Client: Which surface of the target, the chemotaxis protein CheW from Geoalkalibacter, does this nanobody cover?

Target: MGQILIFGLAGELYGLEIRCVQEVVVASRLHPVPRAPAALLGAINFHGSVVPVLDLGAWLGFPGSARDPRVIVLADAQARLALAVDHIRRIVSPAADEIFSCADAEAAEYCIQAVFHWDGAVVNLLDVARLTASLESLAVG

Starting nanobody: EVQLVESGGGLVQAGESLRLSCAASGSTGSFDLIGWYRQPPGKQREGVAAIKNNGILGYAESVKGRFAISKANAKNTVYLQMNSLRPEDTAVYYCKVTIGGTDYWGQGTQVTVSS

This is the structural model for those sequences.
Amino acid sequence: MGQILIFGLAGELYGLEIRCVQEVVVASRLHPVPRAPAALLGAINFHGSVVPVLDLGAWLGFPGSARDPRVIVLADAQARLALAVDHIRRIVSPAADEIFSCADAEAAEYCIQAVFHWDGAVVNLLDVARLTASLESLAVG
Amino acid sequence: EVQLVESGGGLVQAGESLRLSCAASGSTGSFDLIGWYRQPPGKQREGVAAIKNNGILGYAESVKGRFAISKANAKNTVYLQMNSLRPEDTAVYYCKVTIGGTDYWGQGTQVTVSS
């Protein structure tokens, strides 16, 4: 487990492994995506490519709240996708022996692969593979 | 003002099971995380298992599939069921609860697994 980007969703803290992040960019203009599910906010032009933007909180079933003006563009190896979140915090390096792997059904529902402590709070490590797999089923329909 | 008392440690042979208990005095209804940690001889303390306030369970990879954490709210007690014990599980086991960013630790209970 390397460096983790911390961000907020509905009063919870989530983390994303930096190897899964290509770039954090300001998303001032979103282009409409026809017939997209409600959680897809639109798309951005990212270095000449069309990258859809997912409202991650809405996708995971959280109520609406503040939105960071930046989005997290995932590395190409993960998906052509950007995540909109409530607020982007900082990058941390949690100790490997303080990370607790999660495998129960509730963790899977919230796309959580592990939890750890940071700065007096509990961070949910995002399961990027599960998230992207769930979105692939929508690309068919 | 939360006090934690661990019990259930002892000497067992490899392959056997033990159940640790952590009785809490004081309110833990507002906890952020409750967990078990262990300190093997000559090593730093390490996390073993945890429960989030929403019930999500987490485990260290070395114990996954062998250990199970649970909480009995009516008894204000957290358990660690340890199955298929190995000599490398030998350690002092501590429970911890985190409330509002503050950690409360128990005194620890010794678990020794002989081959």

Consultant: It covers CheW's stretch from D97 to A107, mostly loop, and strand residues including E12, V115, H117, V122 and N124. The binder's CDR2 makes much of the contact, helped by the framework, CDR1 and CDR3. Numbering is sequential along each chain, not by an antibody scheme. However plausible, the structures and binding effects here are computed, not measured.

Client: In the binder's CDR2, G55 grazes target D104, and Y59 hydrogen-bonds backbone to backbone with target S101. Is the G55Y, Y59W variant likely to gain or lose affinity?

Consultant: Likely to lose it, so the starting design remains the parent, meaning the best so far. No reliable pose emerges. Larger rings may crowd the target loop, but neither edit can be blamed alone.

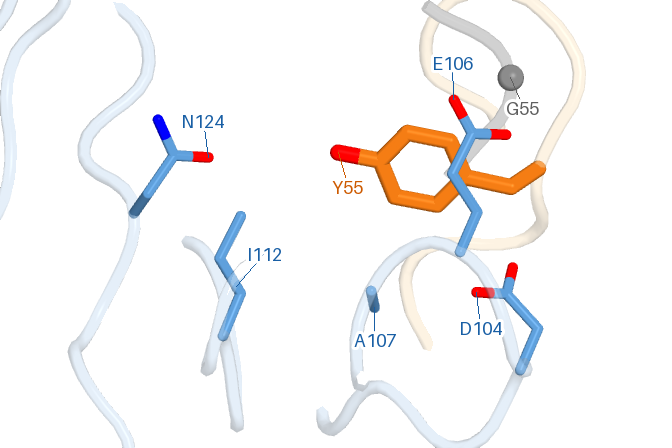
G55Y near target D104, E106 and A107, with the old side chain gray, the new one orange and target residues blue. In every panel, a dashed line is a polar contact in that particular model; some don't hold up in repeat predictions, and the text doesn't count them.

Client: Binder K52 forms a salt bridge with target E12, rests against V115 and hydrogen-bonds to N124. Binder G58 skims target F100, S101 and C102. Does K52I with G58V improve on the parent?

Consultant: No, predicted binding declines, and the placement is uncertain. Isoleucine cannot supply lysine's polar bonds, and valine may not fit where glycine does.

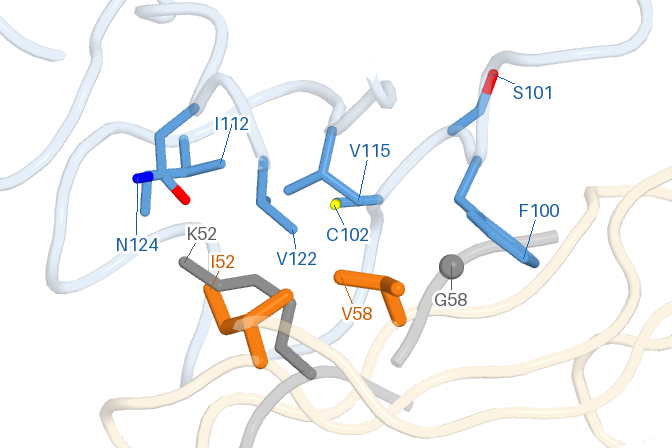
K52I and G58V with target F100, S101, C102, V115 and N124.

Client: In CDR2, A50 lies against target F100, and I56 against target C102, E106 and A107. Is the A50I, I56H variant a stronger binder?

Consultant: No, it is predicted to be weaker, with no dependable structure. Isoleucine might be too large beside F100, or histidine too polar for the other patch.

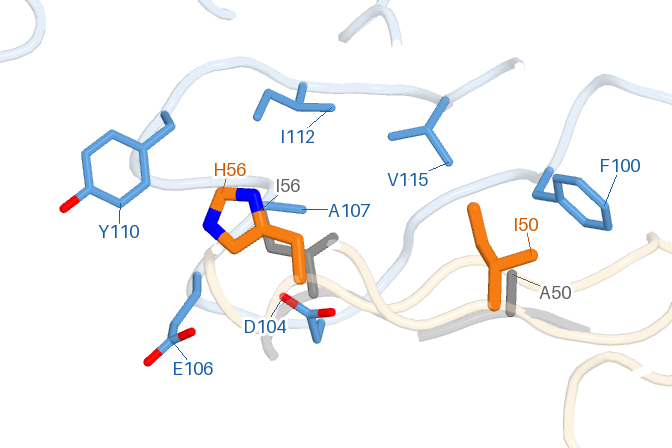
A50I and I56H with target F100, E106 and A107.

Client: Consider L57H with G58R. Binder L57 has a hydrogen bond involving backbone with target D104, while G58 just reaches the same loop. Does the pair raise, lower or preserve binding?

Consultant: It is expected to lower it. The new contacts cannot be trusted, but there may be no room for arginine in glycine's place.

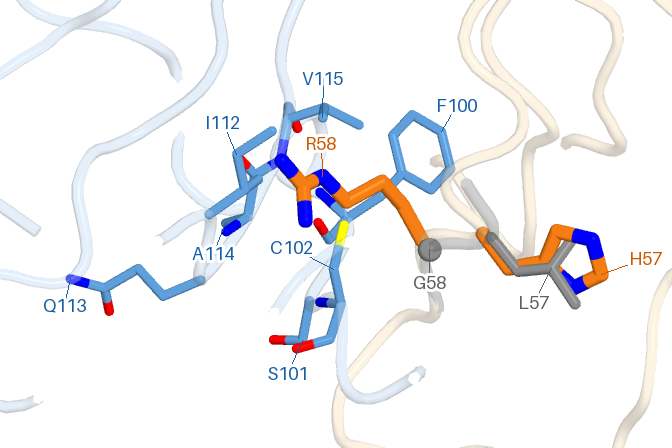
L57H and G58R laid onto the earlier design's pose, near target F100, S101 and C102.

Client: In CDR3, T98 leans on target H117. Is T98W likely to gain or lose affinity?

Consultant: Likely to gain, and this variant becomes the parent. W98 keeps the packing against H117 and adds a hydrogen bond to it. Tryptophan offers a broad ring and an NH donor, both plausible partners for histidine. As the only edit, it earns the credit.

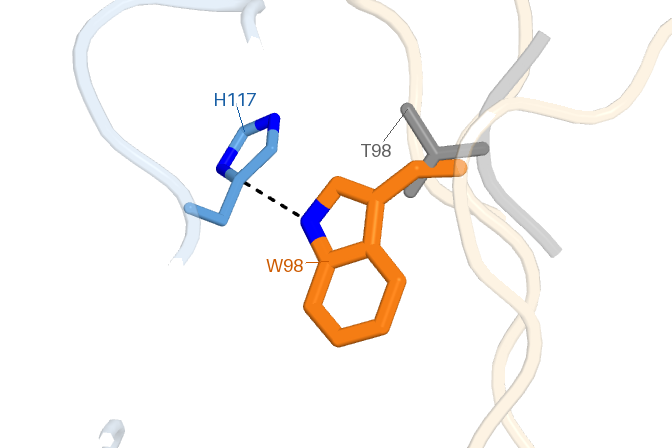
T98W beside target H117.

Client: Back in CDR2, N54 brushes target E106, and Y59 has its backbone bond to target S101. Does N54R with Y59T bind better than the parent?

Consultant: No, computed binding falls sharply, and no convincing pose appears. Threonine can make the same backbone bond, so perhaps the tyrosine ring helps position that backbone. Arginine could equally be responsible.

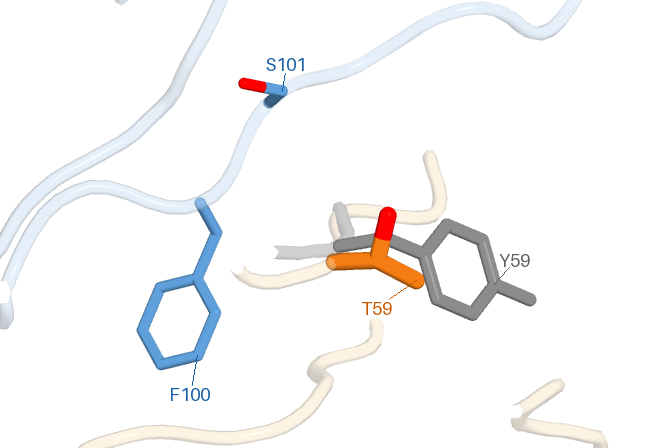
Y59T beside target F100 and S101.

Client: L57A trims the binder residue that bonds to target D104. Is this variant stronger?

Consultant: Yes, it is predicted to be stronger, and L57A is carried forward. A57 loses that bond and only lightly meets target S101, C102 and D104, so the contacts don't explain the gain. A small side chain might let CDR2 settle more comfortably.

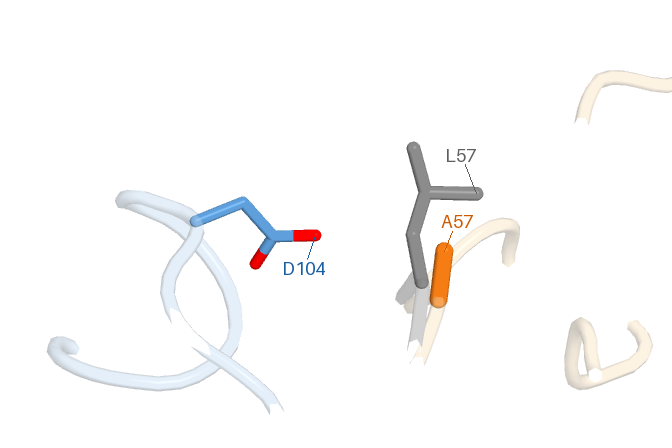
L57A beside target D104.

Client: Consider D32V in CDR1 with G101E in CDR3. D32 has marginal contact with target G120 and V122, and G101 with target G120. What happens to binding?

Consultant: Modelled binding rises, and both edits join the parent. V32 nestles against target G120, A121 and V122, while E101 meets target D119 and G120. Binder K64 also gains a hydrogen bond to target S101. Valine probably suits that nonpolar patch better than aspartate. E101 adds packing but brings its negative charge near that of D119, so the edits' separate shares are unclear.

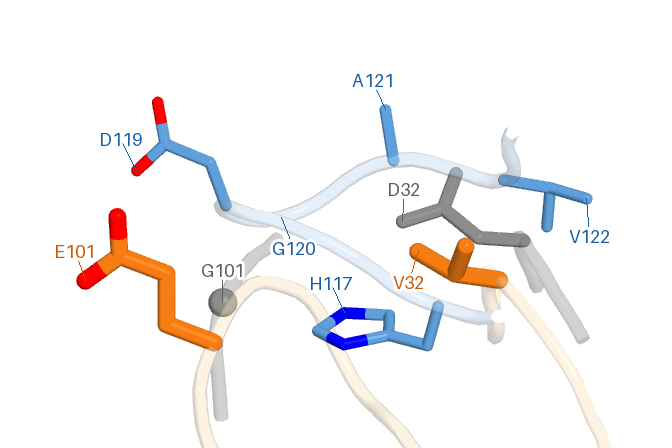
D32V and G101E with target D119, G120, A121 and V122.

Client: G58N alters only the binder glycine that skims target F100, S101 and C102. Is affinity likely to rise or fall?

Consultant: Likely to fall a long way, with no settled pose. Every variant replacing G58 fares worse, and this one isolates the position. The likely reading is that space is tight, or that the backbone needs glycine's freedom.

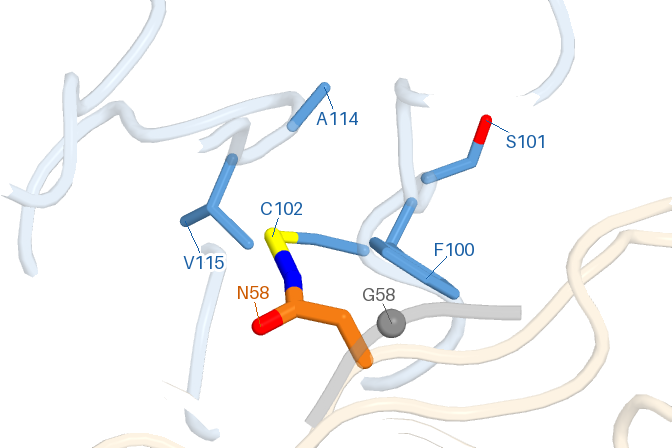
G58N with target F100, S101, C102, A114 and V115.

Client: Binder I56 now rests on target E106 and A107. Does I56G improve binding over the parent?

Consultant: No, predicted binding is on a par, so I56 stays. G56 hardly reaches target D104 and E106, but E106 gains a salt bridge from binder K52 and a hydrogen bond from binder N54. These may offset the lost packing.

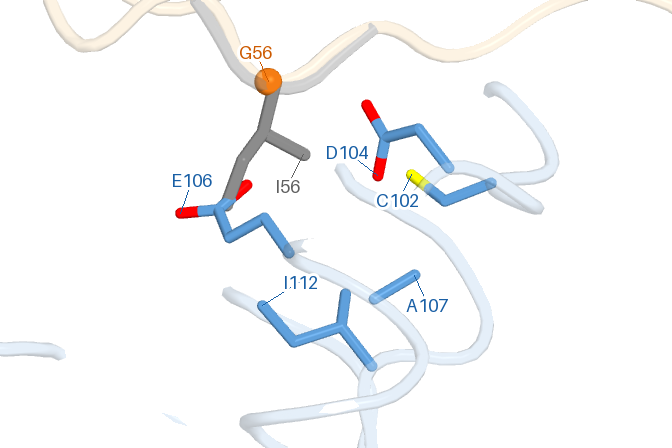
I56G with target D104, E106 and A107.

Client: In the parent, neither S30 in CDR1 nor N54 in CDR2 touches the target consistently. Is the S30T, N54D variant a stronger binder?

Consultant: Yes, stronger by prediction, and both edits are kept. T30 still has no lasting contact, D54 merely brushes target E106, and binder V32 loses its packing on target V122. These contacts do not account for the improvement.

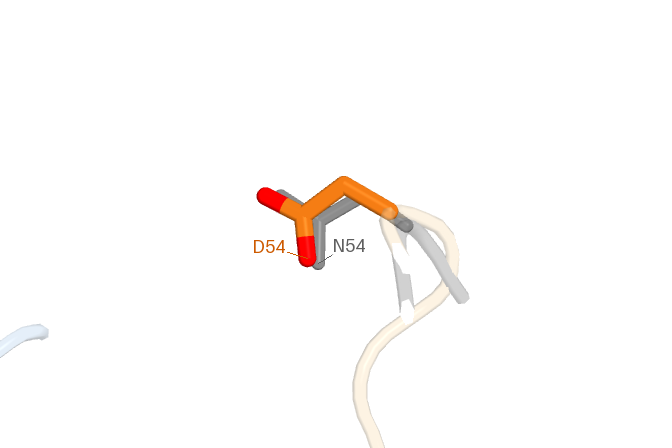
N54D, with no target residue close enough to draw.

Client: Consider I34M, at a CDR1 position without steady target contact. Does it raise, lower or preserve binding?

Consultant: It is expected to preserve it, and the parent stands. M34 doesn't engage CheW either, and exchanging one nonpolar side chain for another probably disturbs little.

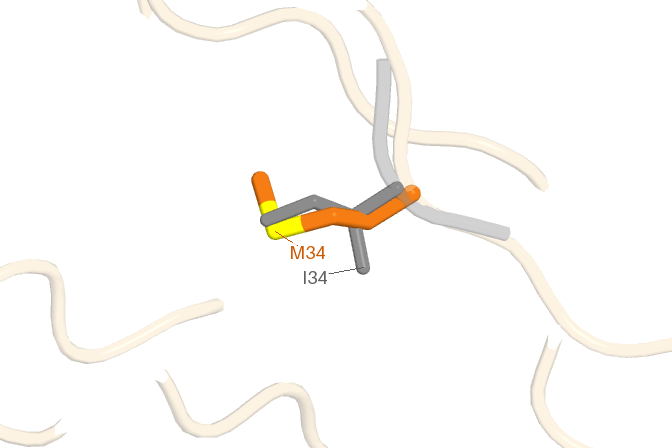
I34M, with no target residue within drawing range.

Client: CDR3's I99 and D103 also lack stable contact with CheW. Is I99V with D103Y likely to gain or lose affinity?

Consultant: Likely neither; affinity probably holds, and the edits are not adopted. Neither new residue finds a target partner, which may be why the added aromatic ring brings nothing.

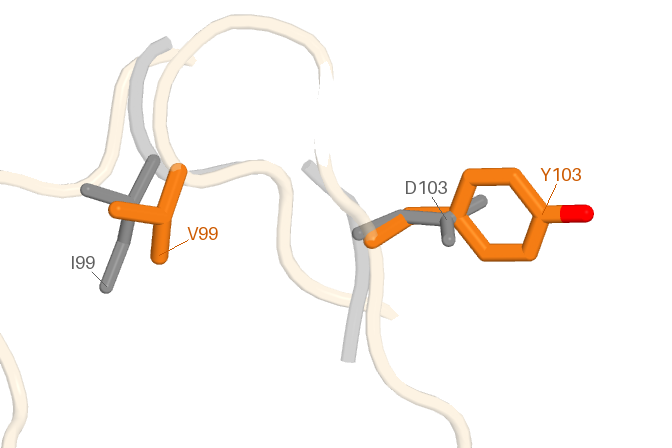
I99V and D103Y, with no target residue near enough to show.

Client: T28, like I34, sits in CDR1 with no persistent hold on the target. Does T28I with I34M improve on the parent?

Consultant: No, computed binding is about level, so the parent is unchanged. Neither replacement makes regular contact, so the extra nonpolar surface presumably goes unused.

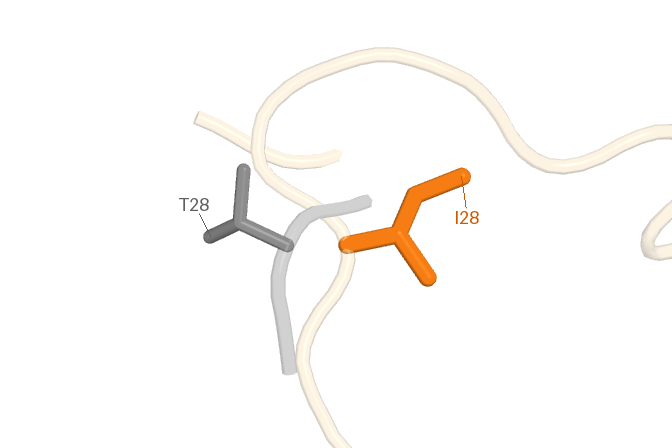
T28I, with no target residue close enough to appear.

Client: T102 in CDR3 is as disengaged from the target as T28. Is the T28I, T102D variant stronger?

Consultant: No, it is predicted to bind about as well, and it is set aside. Both positions stay disengaged. Binder Y37 loses its packing against target E98, apparently at little net cost.

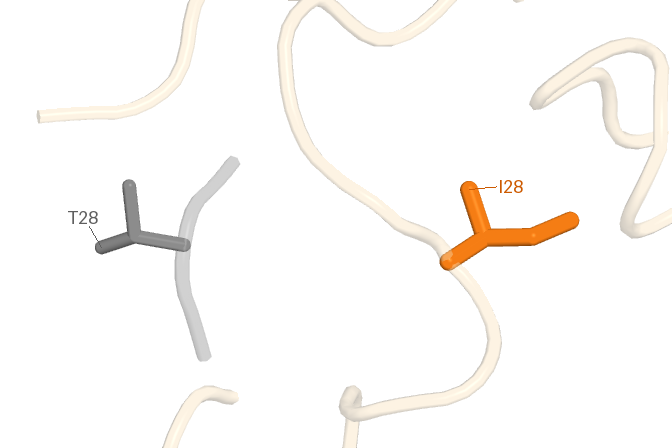
T28I, with the old binder laid onto the new pose and no target residue near enough to draw.

Client: Which design is best overall?

Consultant: The one carrying S30T, D32V, N54D, L57A, T98W and G101E. It is predicted to bind far better than the start, and its interface is modelled with confidence.

Final nanobody: EVQLVESGGGLVQAGESLRLSCAASGSTGTFVLIGWYRQPPGKQREGVAAIKNDGIAGYAESVKGRFAISKANAKNTVYLQMNSLRPEDTAVYYCKVWIGETDYWGQGTQVTVSS

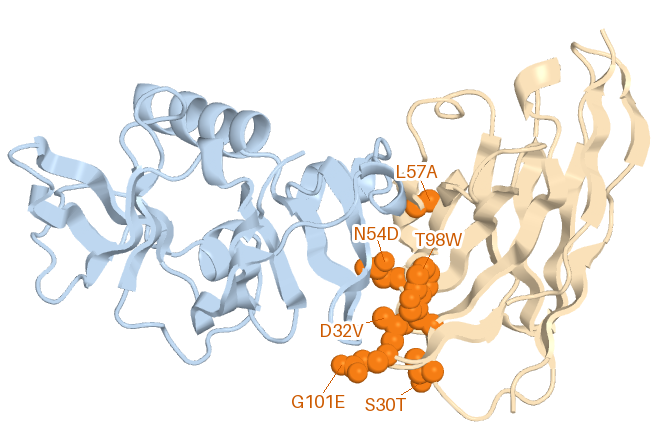
The whole final complex, with the target pale blue, the binder pale orange and side chains that differ from the start as orange spheres.

Client: What does this target want from a binder?

Consultant: Around CheW's strands, the predictions favor tryptophan at binder position 98 against target H117. In the final model it keeps its packing, while the hydrogen bond to H117 comes from the backbone of binder G100. Nonpolar V32 and L33 cover target G120, A121 and V122, though V32 is favored only jointly with E101. Binder K52 lies along target V115 and V122 and bonds to N124.

Along the target loop, the binder's aromatic Y37 and small A50 meet F100, and target S101 takes hydrogen bonds from binder E61, K64 and the Y59 backbone. The predictions favor alanine over leucine at binder position 57 and, strongly, glycine at 58, while 56 accepts isoleucine or glycine. T30 and D54 are favored as a pair, for no evident reason.

They argue against adding a side chain at 58, and suggest caution in replacing A50, K52, G55 or Y59, although those losses all come from paired edits. Edits at binder positions 28, 34, 99, 102 and 103, which lack steady target contact, leave predicted binding about where it is.